# Fitting a two-helix minibinder to a GNAT acetyltransferase

How do you cover an oily patch of protein when charged side chains lie all around it? Hydrophobic groups need a close fit, while nearby charges need water or a polar partner. That is the problem posed by this site on a GNAT family acetyltransferase from an unclassified Sarcina.

The target sequence, possibly one domain of the protein: MYMYIKKAEKKDLDVLANAAATCFPAAEAASKERIEGRLSVYPDYFWIGRDEFHELVCYAAGPVTKEGTLTDNMYADPSVHDPNGDWQMIFSLCTMPEYRHKGMAALLLQRVISQAEEAGRKGVVLACKEHMIPYYERFGFVNEGLSESKHGGATWYQMRLTFDEDYYLARMFQVSDNPDDNIQAIENAVWNLLC

The starting 91-residue minibinder: SEALKDELEFLKDIRHALKKKHIIAKLAIKISKALIKANKKNPDDEDSKRRIKELKALLKQLKKIKAALEEDIEEVQAQEAEVRAEIKKQQ

Backbone model:
Amino acid sequence: MYMYIKKAEKKDLDVLANAAATCFPAAEAASKERIEGRLSVYPDYFWIGRDEFHELVCYAAGPVTKEGTLTDNMYADPSVHDPNGDWQMIFSLCTMPEYRHKGMAALLLQRVISQAEEAGRKGVVLACKEHMIPYYERFGFVNEGLSESKHGGATWYQMRLTFDEDYYLARMFQVSDNPDDNIQAIENAVWNLLC
Amino acid sequence: SEALKDELEFLKDIRHALKKKHIIAKLAIKISKALIKANKKNPDDEDSKRRIKELKALLKQLKKIKAALEEDIEEVQAQEAEVRAEIKKQQ
Repeated sequence: MYMYIKKAEKKDLDVLANAAATCFPAAEAASKERIEGRLSVYPDYFWIGRDEFHELVCYAAGPVTKEGTLTDNMYADPSVHDPNGDWQMIFSLCTMPEYRHKGMAALLLQRVISQAEEAGRKGVVLACKEHMIPYYERFGFVNEGLSESKHGGATWYQMRLTFDEDYYLARMFQVSDNPDDNIQAIENAVWNLLC
Repeated sequence: SEALKDELEFLKDIRHALKKKHIIAKLAIKISKALIKANKKNPDDEDSKRRIKELKALLKQLKKIKAALEEDIEEVQAQEAEVRAEIKKQQ
């Protein structure tokens, strides 16, 4: 099985609304009306994963903002979206039940992170349940503690991935007991900088 | 105009790519210096001498790359400013 990722269009509203209702508790799921409002403003910030038969596999969505703290107003007001903003928010990241445990959300999340990096954002911000903190830490997100958000009446933890030296150290360089491996990592960095 | 807005987005993409490379170059320089210092603790070891020589050559290369990136970033930022000013004139 493979997945392809595309940006949303207005015609995707019904499939996205169904996915949200399927994947999230009713109190947390965005209504069809909220998804429609977001699609009218930031459709390029909805990432839709589909299989080879064009069935929905997963999706991710969220605005770009200048404010780096995720707030409840951001869920309600799509006009917070600023294409020149510093922070890629992620409100939704879900995988349809029949596609879970196959790494599909991770592939989609990596695409979102890569797009934010290429666009020159400072980083990516999301809120998650406590049990999901280790999952996001594997991508380089840092737990910032309890979120201000009361979305869906739940307790949320704000997670931040920042494109800084620590992020690039973790991705581009490995500490090794073999000194020649460390030299090789620098040689690889020189090669990548010249390409 | 639409053409000027497209040019501005292209320049911003270039600047973002250059700034990412600049961070990587700075980090590689920092690590190279730390590795040279570590290998100098064993000055009579032939492998340590070889590593220092290799690292100094890489460090020289990295400093040239970093300087070139700084110059390119400055140039792209200047071009962005010119395009922004032209867009503003046409409003």

Every structure and binding effect described here is a computational prediction, with no measurement behind it. Each design mutates the template, meaning the best binder so far, and is compared with it.

## Design 1: I31M+S32R

In the binder's first helix, Ile31 rests against the target's Phe173, and Ser32 only grazes the target's Ile186. Here's the deal with I31M+S32R: it is predicted to bind far worse.

The model cannot place this binder reliably, so there are no new contacts to interpret, and neither mutation can be blamed alone.

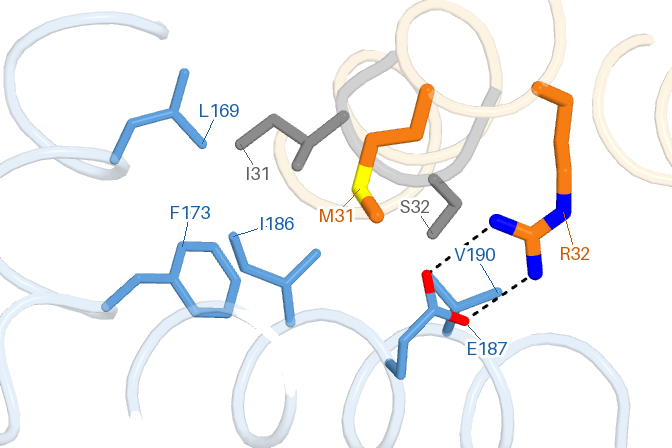
I31M+S32R near the target's Phe173 and Ile186, with old side chains in gray, new ones in orange and target residues in blue. The close-ups each come from a single predicted structure, whose polar contacts are dashed; a bond that most other predictions lack is treated as absent in the text.

## Design 2: L55R

Leu55, in the binder's second helix, lies against the target's Ile183. With L55R, predicted affinity falls steeply.

No dependable binding arrangement emerges. A charged side chain is plausibly a poor substitute for leucine beside that oily isoleucine.

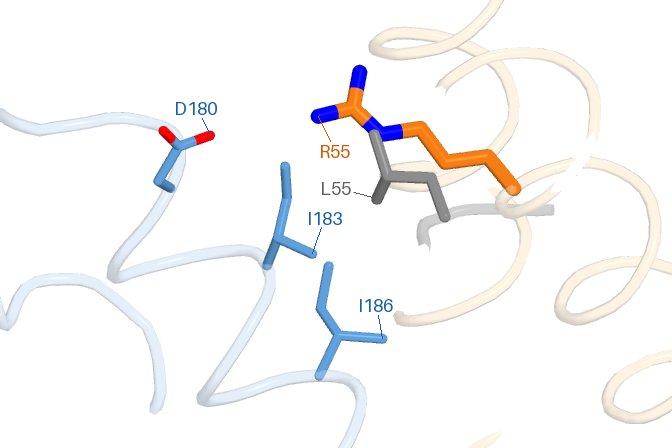
L55R with the target's Asp180, Ile183 and Ile186.

## Design 3: A28Y

The binder's Ala28, in the first helix, has no lasting contact with the target. Given A28Y, affinity will probably drop a long way.

The tyrosine reaches the target's Ile186 and Ala189. Elsewhere, binder Gln61 meets target Val190, while binder Leu35 leaves target Asn182. The ring may wedge the surfaces out of their fit despite adding contacts.

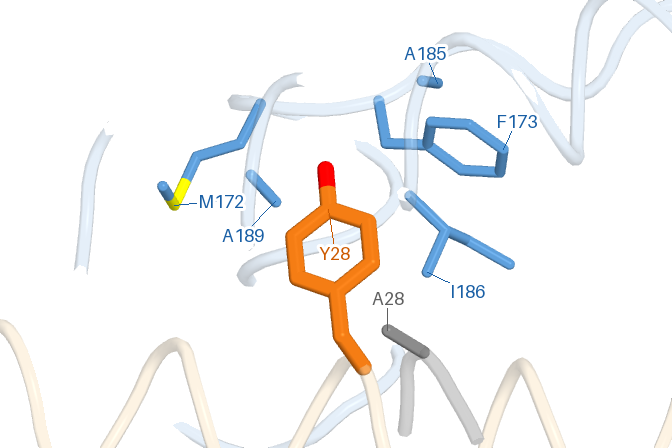
A28Y among the target's Phe173, Ile186 and Ala189.

## Design 4: H16F+L58I

The binder's His16 sits against target Ala119 and Gly120, hydrogen bonding to the Ala119 backbone. On the second helix, Leu58 touches target Ile186 and Glu187. Relative to the template, H16F+L58I is expected to bind worse.

Phe16 keeps the same neighbors but cannot form the hydrogen bond, and Ile58 retains only Glu187. Either loss could matter, even though binder Ile31 picks up Ile186.

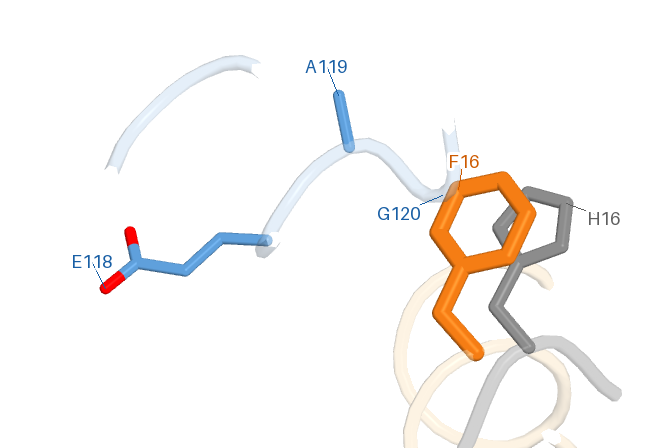
H16F beside the target's Glu118, Ala119 and Gly120.

## Design 5: A25M

Ala25, in the binder's first helix, just brushes the target's Leu193. The modeled complex suggests that A25M greatly loosens binding.

Methionine settles against Leu193, but binder Ile65 loses its contact with that leucine, and binder Lys21 loses its hydrogen bond to the leucine's backbone. The longer side chain seems to displace useful neighbors.

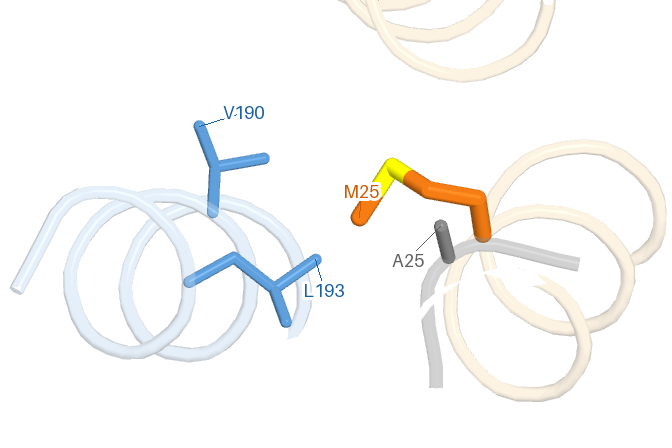
A25M next to the target's Val190 and Leu193.

## Design 6: A25R

A25R replaces the same alanine, at the edge of target Leu193, with a long, charged side chain. The computed verdict against the template is far worse binding.

The binder's position becomes uncertain. Since an oily and a charged replacement both fare badly, lack of room is the simplest inference.

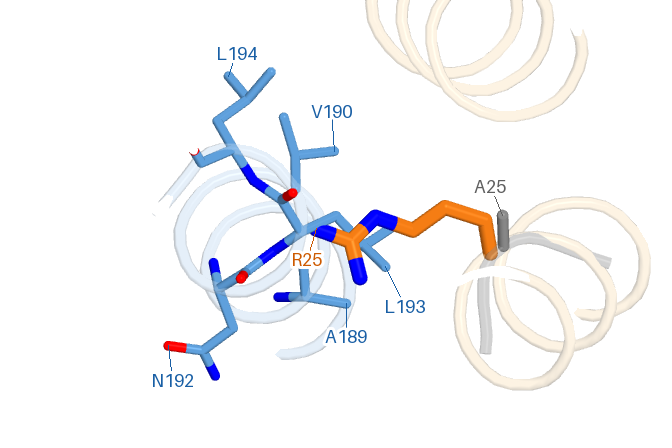
A25R laid onto the template's pose, near the target's Val190, Leu193 and Leu194.

## Design 7: I24F

The binder's Ile24 nestles among the target's Tyr168, Met172 and Leu193. The story with I24F is much weaker predicted binding.

The model finds no trustworthy placement. Phenylalanine keeps the hydrophobic character, so the likely trouble is a broad, rigid ring in a space suited to isoleucine.

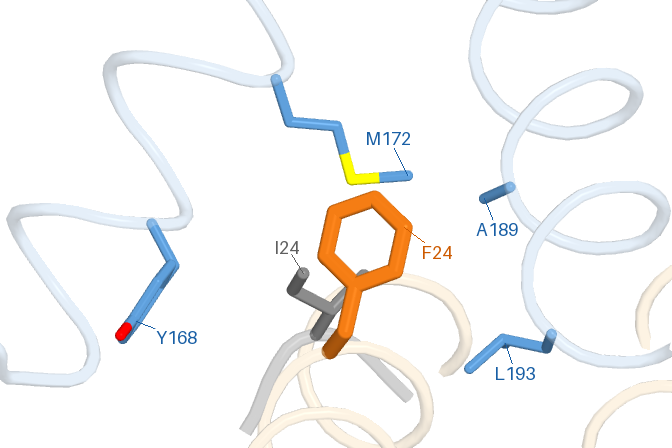
I24F amid the target's Tyr168, Met172 and Leu193.

## Design 8: I31R

I31R changes only the binder isoleucine that leans on target Phe173. Through this mutation, predicted affinity rises.

Arg31 lies against the target's Ile186. Binder Lys26 gains a salt bridge to target Glu165, and binder Leu27 trades Leu169 for Glu165. Arginine's hydrocarbon stem may cover an oily surface while its charged tip stays wet. Methionine here was paired with S32R, so that result offers no clean comparison. I31R joins the template.

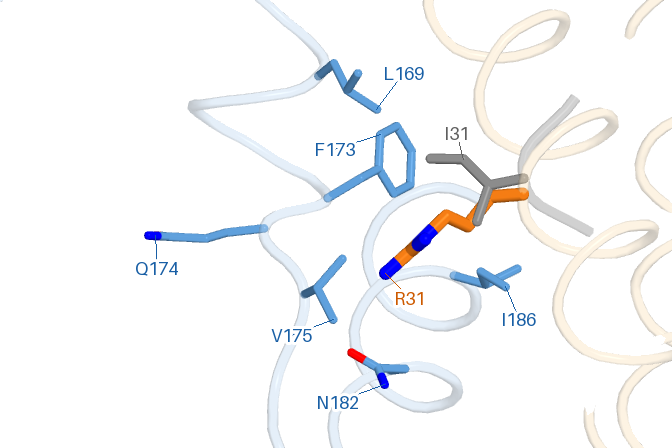
I31R near the target's Leu169, Phe173 and Ile186.

## Design 9: F10D+L27A

Both positions are in the binder's first helix. Phe10 has no persistent target partner, while Leu27 touches the target's Glu165, Tyr168 and Phe173. With F10D+L27A, affinity will probably increase greatly.

Asp10 also lacks a steady partner. Ala27 fits against Leu169 and Phe173, binder Ile24 gains Phe173, and binder Ile23 reaches target Asp164, although the Lys26 salt bridge goes. A smaller residue at 27 may let the helix sit closer, but the two mutations' contributions cannot be separated. Both are carried forward.

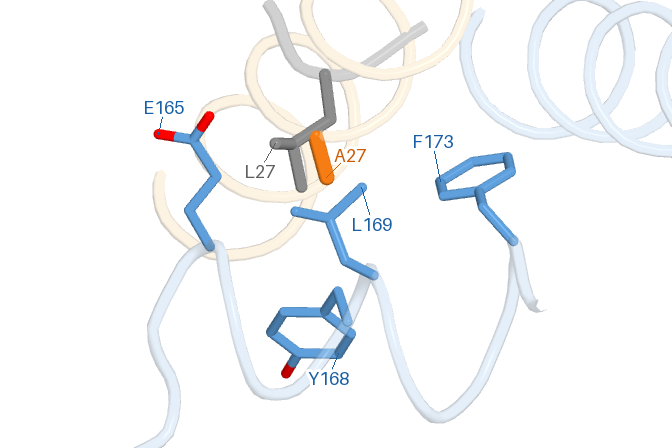
L27A facing the target's Glu165, Tyr168, Leu169 and Phe173.

## Design 10: A17M

The binder's Ala17, also in the first helix, makes no regular contact with the target. Relative to the template, A17M is predicted to bind about the same.

Methionine finds no partner either, which probably explains the indifference. Binder Lys26 now touches target Glu165, to no evident benefit. The template keeps alanine.

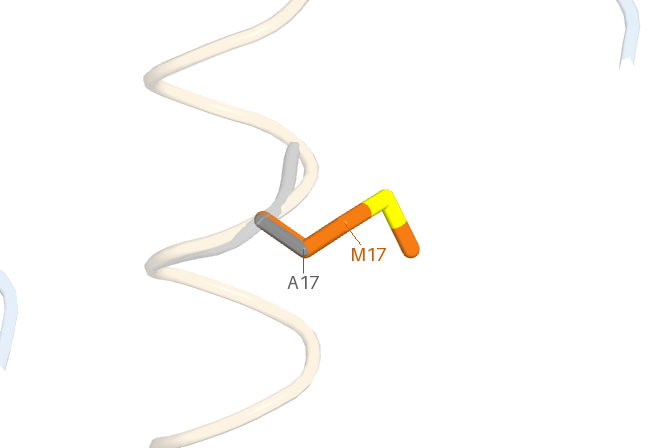
A17M, with no target residue close enough to be drawn.

## Design 11: K20R

The binder's Lys20 lies along the target's Glu117 and Tyr168 and forms a salt bridge with Glu117. The modeled complex suggests that K20R tightens binding.

Arg20 takes different target partners, hydrogen bonding to Gln110 and the Phe139 backbone while resting on Ile113 and Leu161. Binder Asp10 now bonds with target Tyr2 and Arg111, though binder Lys21 loses its hydrogen bond to Leu193. The charge is unchanged, so arginine's reach and broad hydrogen-bonding tip likely favor this rearrangement. K20R enters the template.

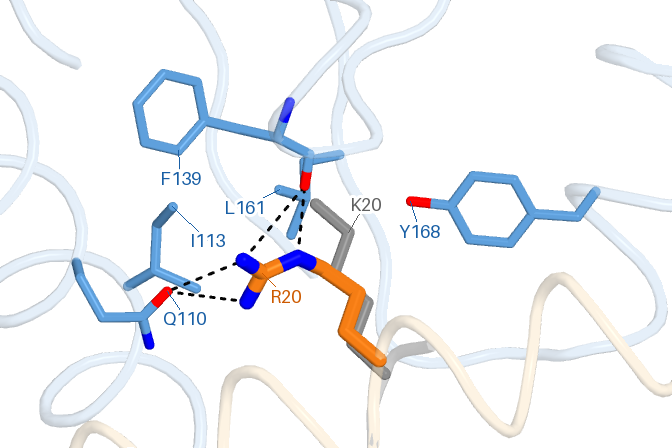
K20R with the target's Gln110, Ile113, Phe139 and Leu161, the old binder laid onto the new pose.

## Design 12: L35R+L58G

The binder's Leu35 skims the target's Pro179, Asn182, Ile183 and Ile186, while Leu58 presses against Ile186 and Glu187. For L35R+L58G, the computed result is weaker binding.

Arg35 reaches Ile183, but Gly58 holds nothing, and binder Arg31 loses a hydrogen bond that it makes in the template to the target's Leu169 backbone. Glycine removes oily surface and tends to destabilize helices. Both designs that alter Leu58 give up its Ile186 contact, a suggestive pattern, though neither isolates the position.

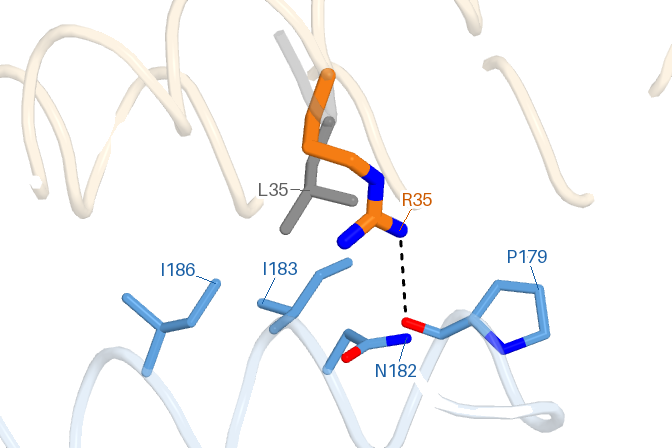
L35R beside the target's Pro179, Asn182, Ile183 and Ile186.

## Design 13: A27E

In the template, Ala27 tucks against the target's Tyr168, Leu169 and Phe173. Here's how A27E fares: it is expected to bind far worse.

Glu27 keeps Leu169 and Phe173 but not Tyr168, and binder Asp10 loses its bonds to target Tyr2 and Arg111. A larger, negative side chain probably suits neither these hydrophobic neighbors nor the target's nearby Glu165.

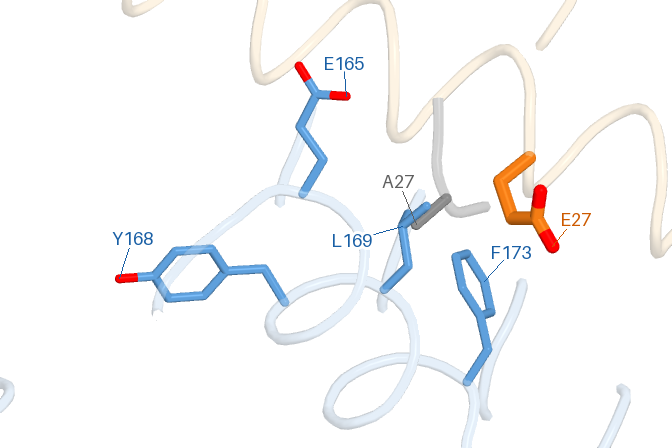
A27E among the target's Glu165, Tyr168, Leu169 and Phe173.

## Design 14: I65Y

Ile65, in the binder's second helix, covers the target's Leu193 and Leu194. When I65Y is introduced, predicted affinity falls.

Tyrosine touches the same leucines, so local contacts do not explain the result. Farther away, binder Arg20 engages target Glu117, and Asp10 loses Tyr2 and Arg111. The bulkier ring may shift the whole binder.

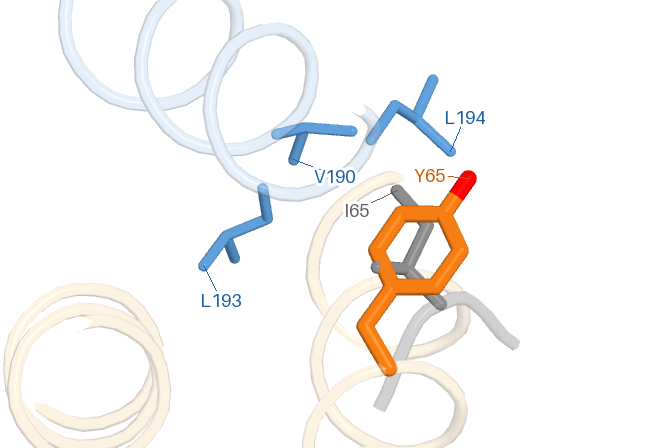
I65Y against the target's Val190, Leu193 and Leu194.

## Design 15: R50Q+L62K

On the binder's second helix, Arg50 forms a salt bridge with target Asp180, and Leu62 rests on target Val190. With R50Q+L62K, affinity will probably decrease sharply.

The model gives no reliable complex. The pair removes a favorable charge and puts another beside an oily residue, and either change could be responsible.

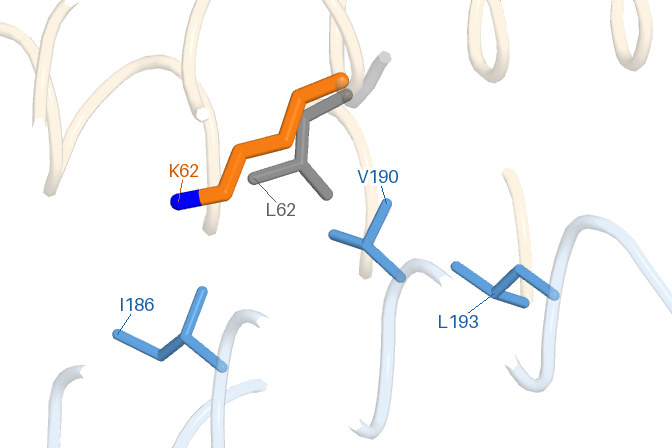
L62K near the target's Ile186, Val190 and Leu193.

## What this target wants from a binder

The best design overall is Design 11, which carries F10D+K20R+L27A+I31R and is predicted to bind far better than the starting minibinder.

Its sequence: SEALKDELEDLKDIRHALKRKHIIAKAAIKRSKALIKANKKNPDDEDSKRRIKELKALLKQLKKIKAALEEDIEEVQAQEAEVRAEIKKQQ

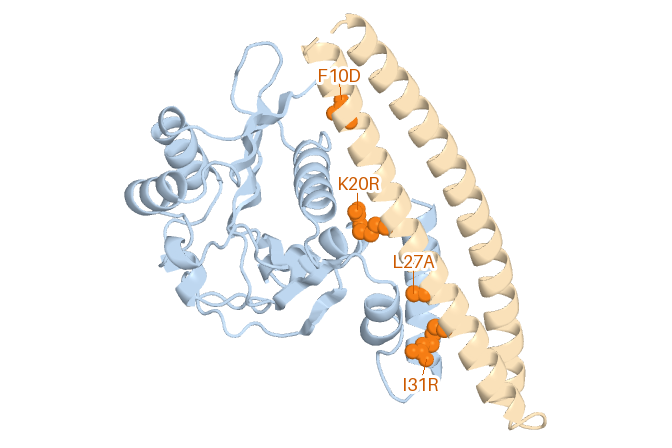
The whole final complex, with the target in pale blue, the binder in pale orange and side chains that differ from the start as orange spheres.

The predictions favor a closely fitted hydrophobic center. Binder Ile24 and Ala27 meet the target patch around Tyr168 and Phe173, with small alanines at 25 and 28 alongside. On the second helix, aliphatic Leu55, Leu58, Leu62 and Ile65 follow the target ridge of Ile183, Ile186, Val190, Leu193 and Leu194.

Around that center, they favor side chains that combine surface contact with hydrogen bonding. In the final model, binder Arg20 bonds to target Gln110 and the Phe139 backbone, while binder Arg31 lies against Ile186 and bonds to the Leu169 and Phe173 backbones. Binder His16 hydrogen bonds to target Glu117 and Glu118. Salt bridges line the rim, including binder Asp10 and Asp13 with target Arg111, and binder Arg50 and Arg51 with target Asp180, though none of these residues is mutated alone.

The predictions argue against aromatic rings at binder positions 24, 28 and 65, long side chains at 25, glutamate at 27 and arginine at 55. With less certainty, they also discourage replacing Leu58 or Leu62. On this modeled surface, a side chain that touches more of the target helps only if its neighbors can still fit.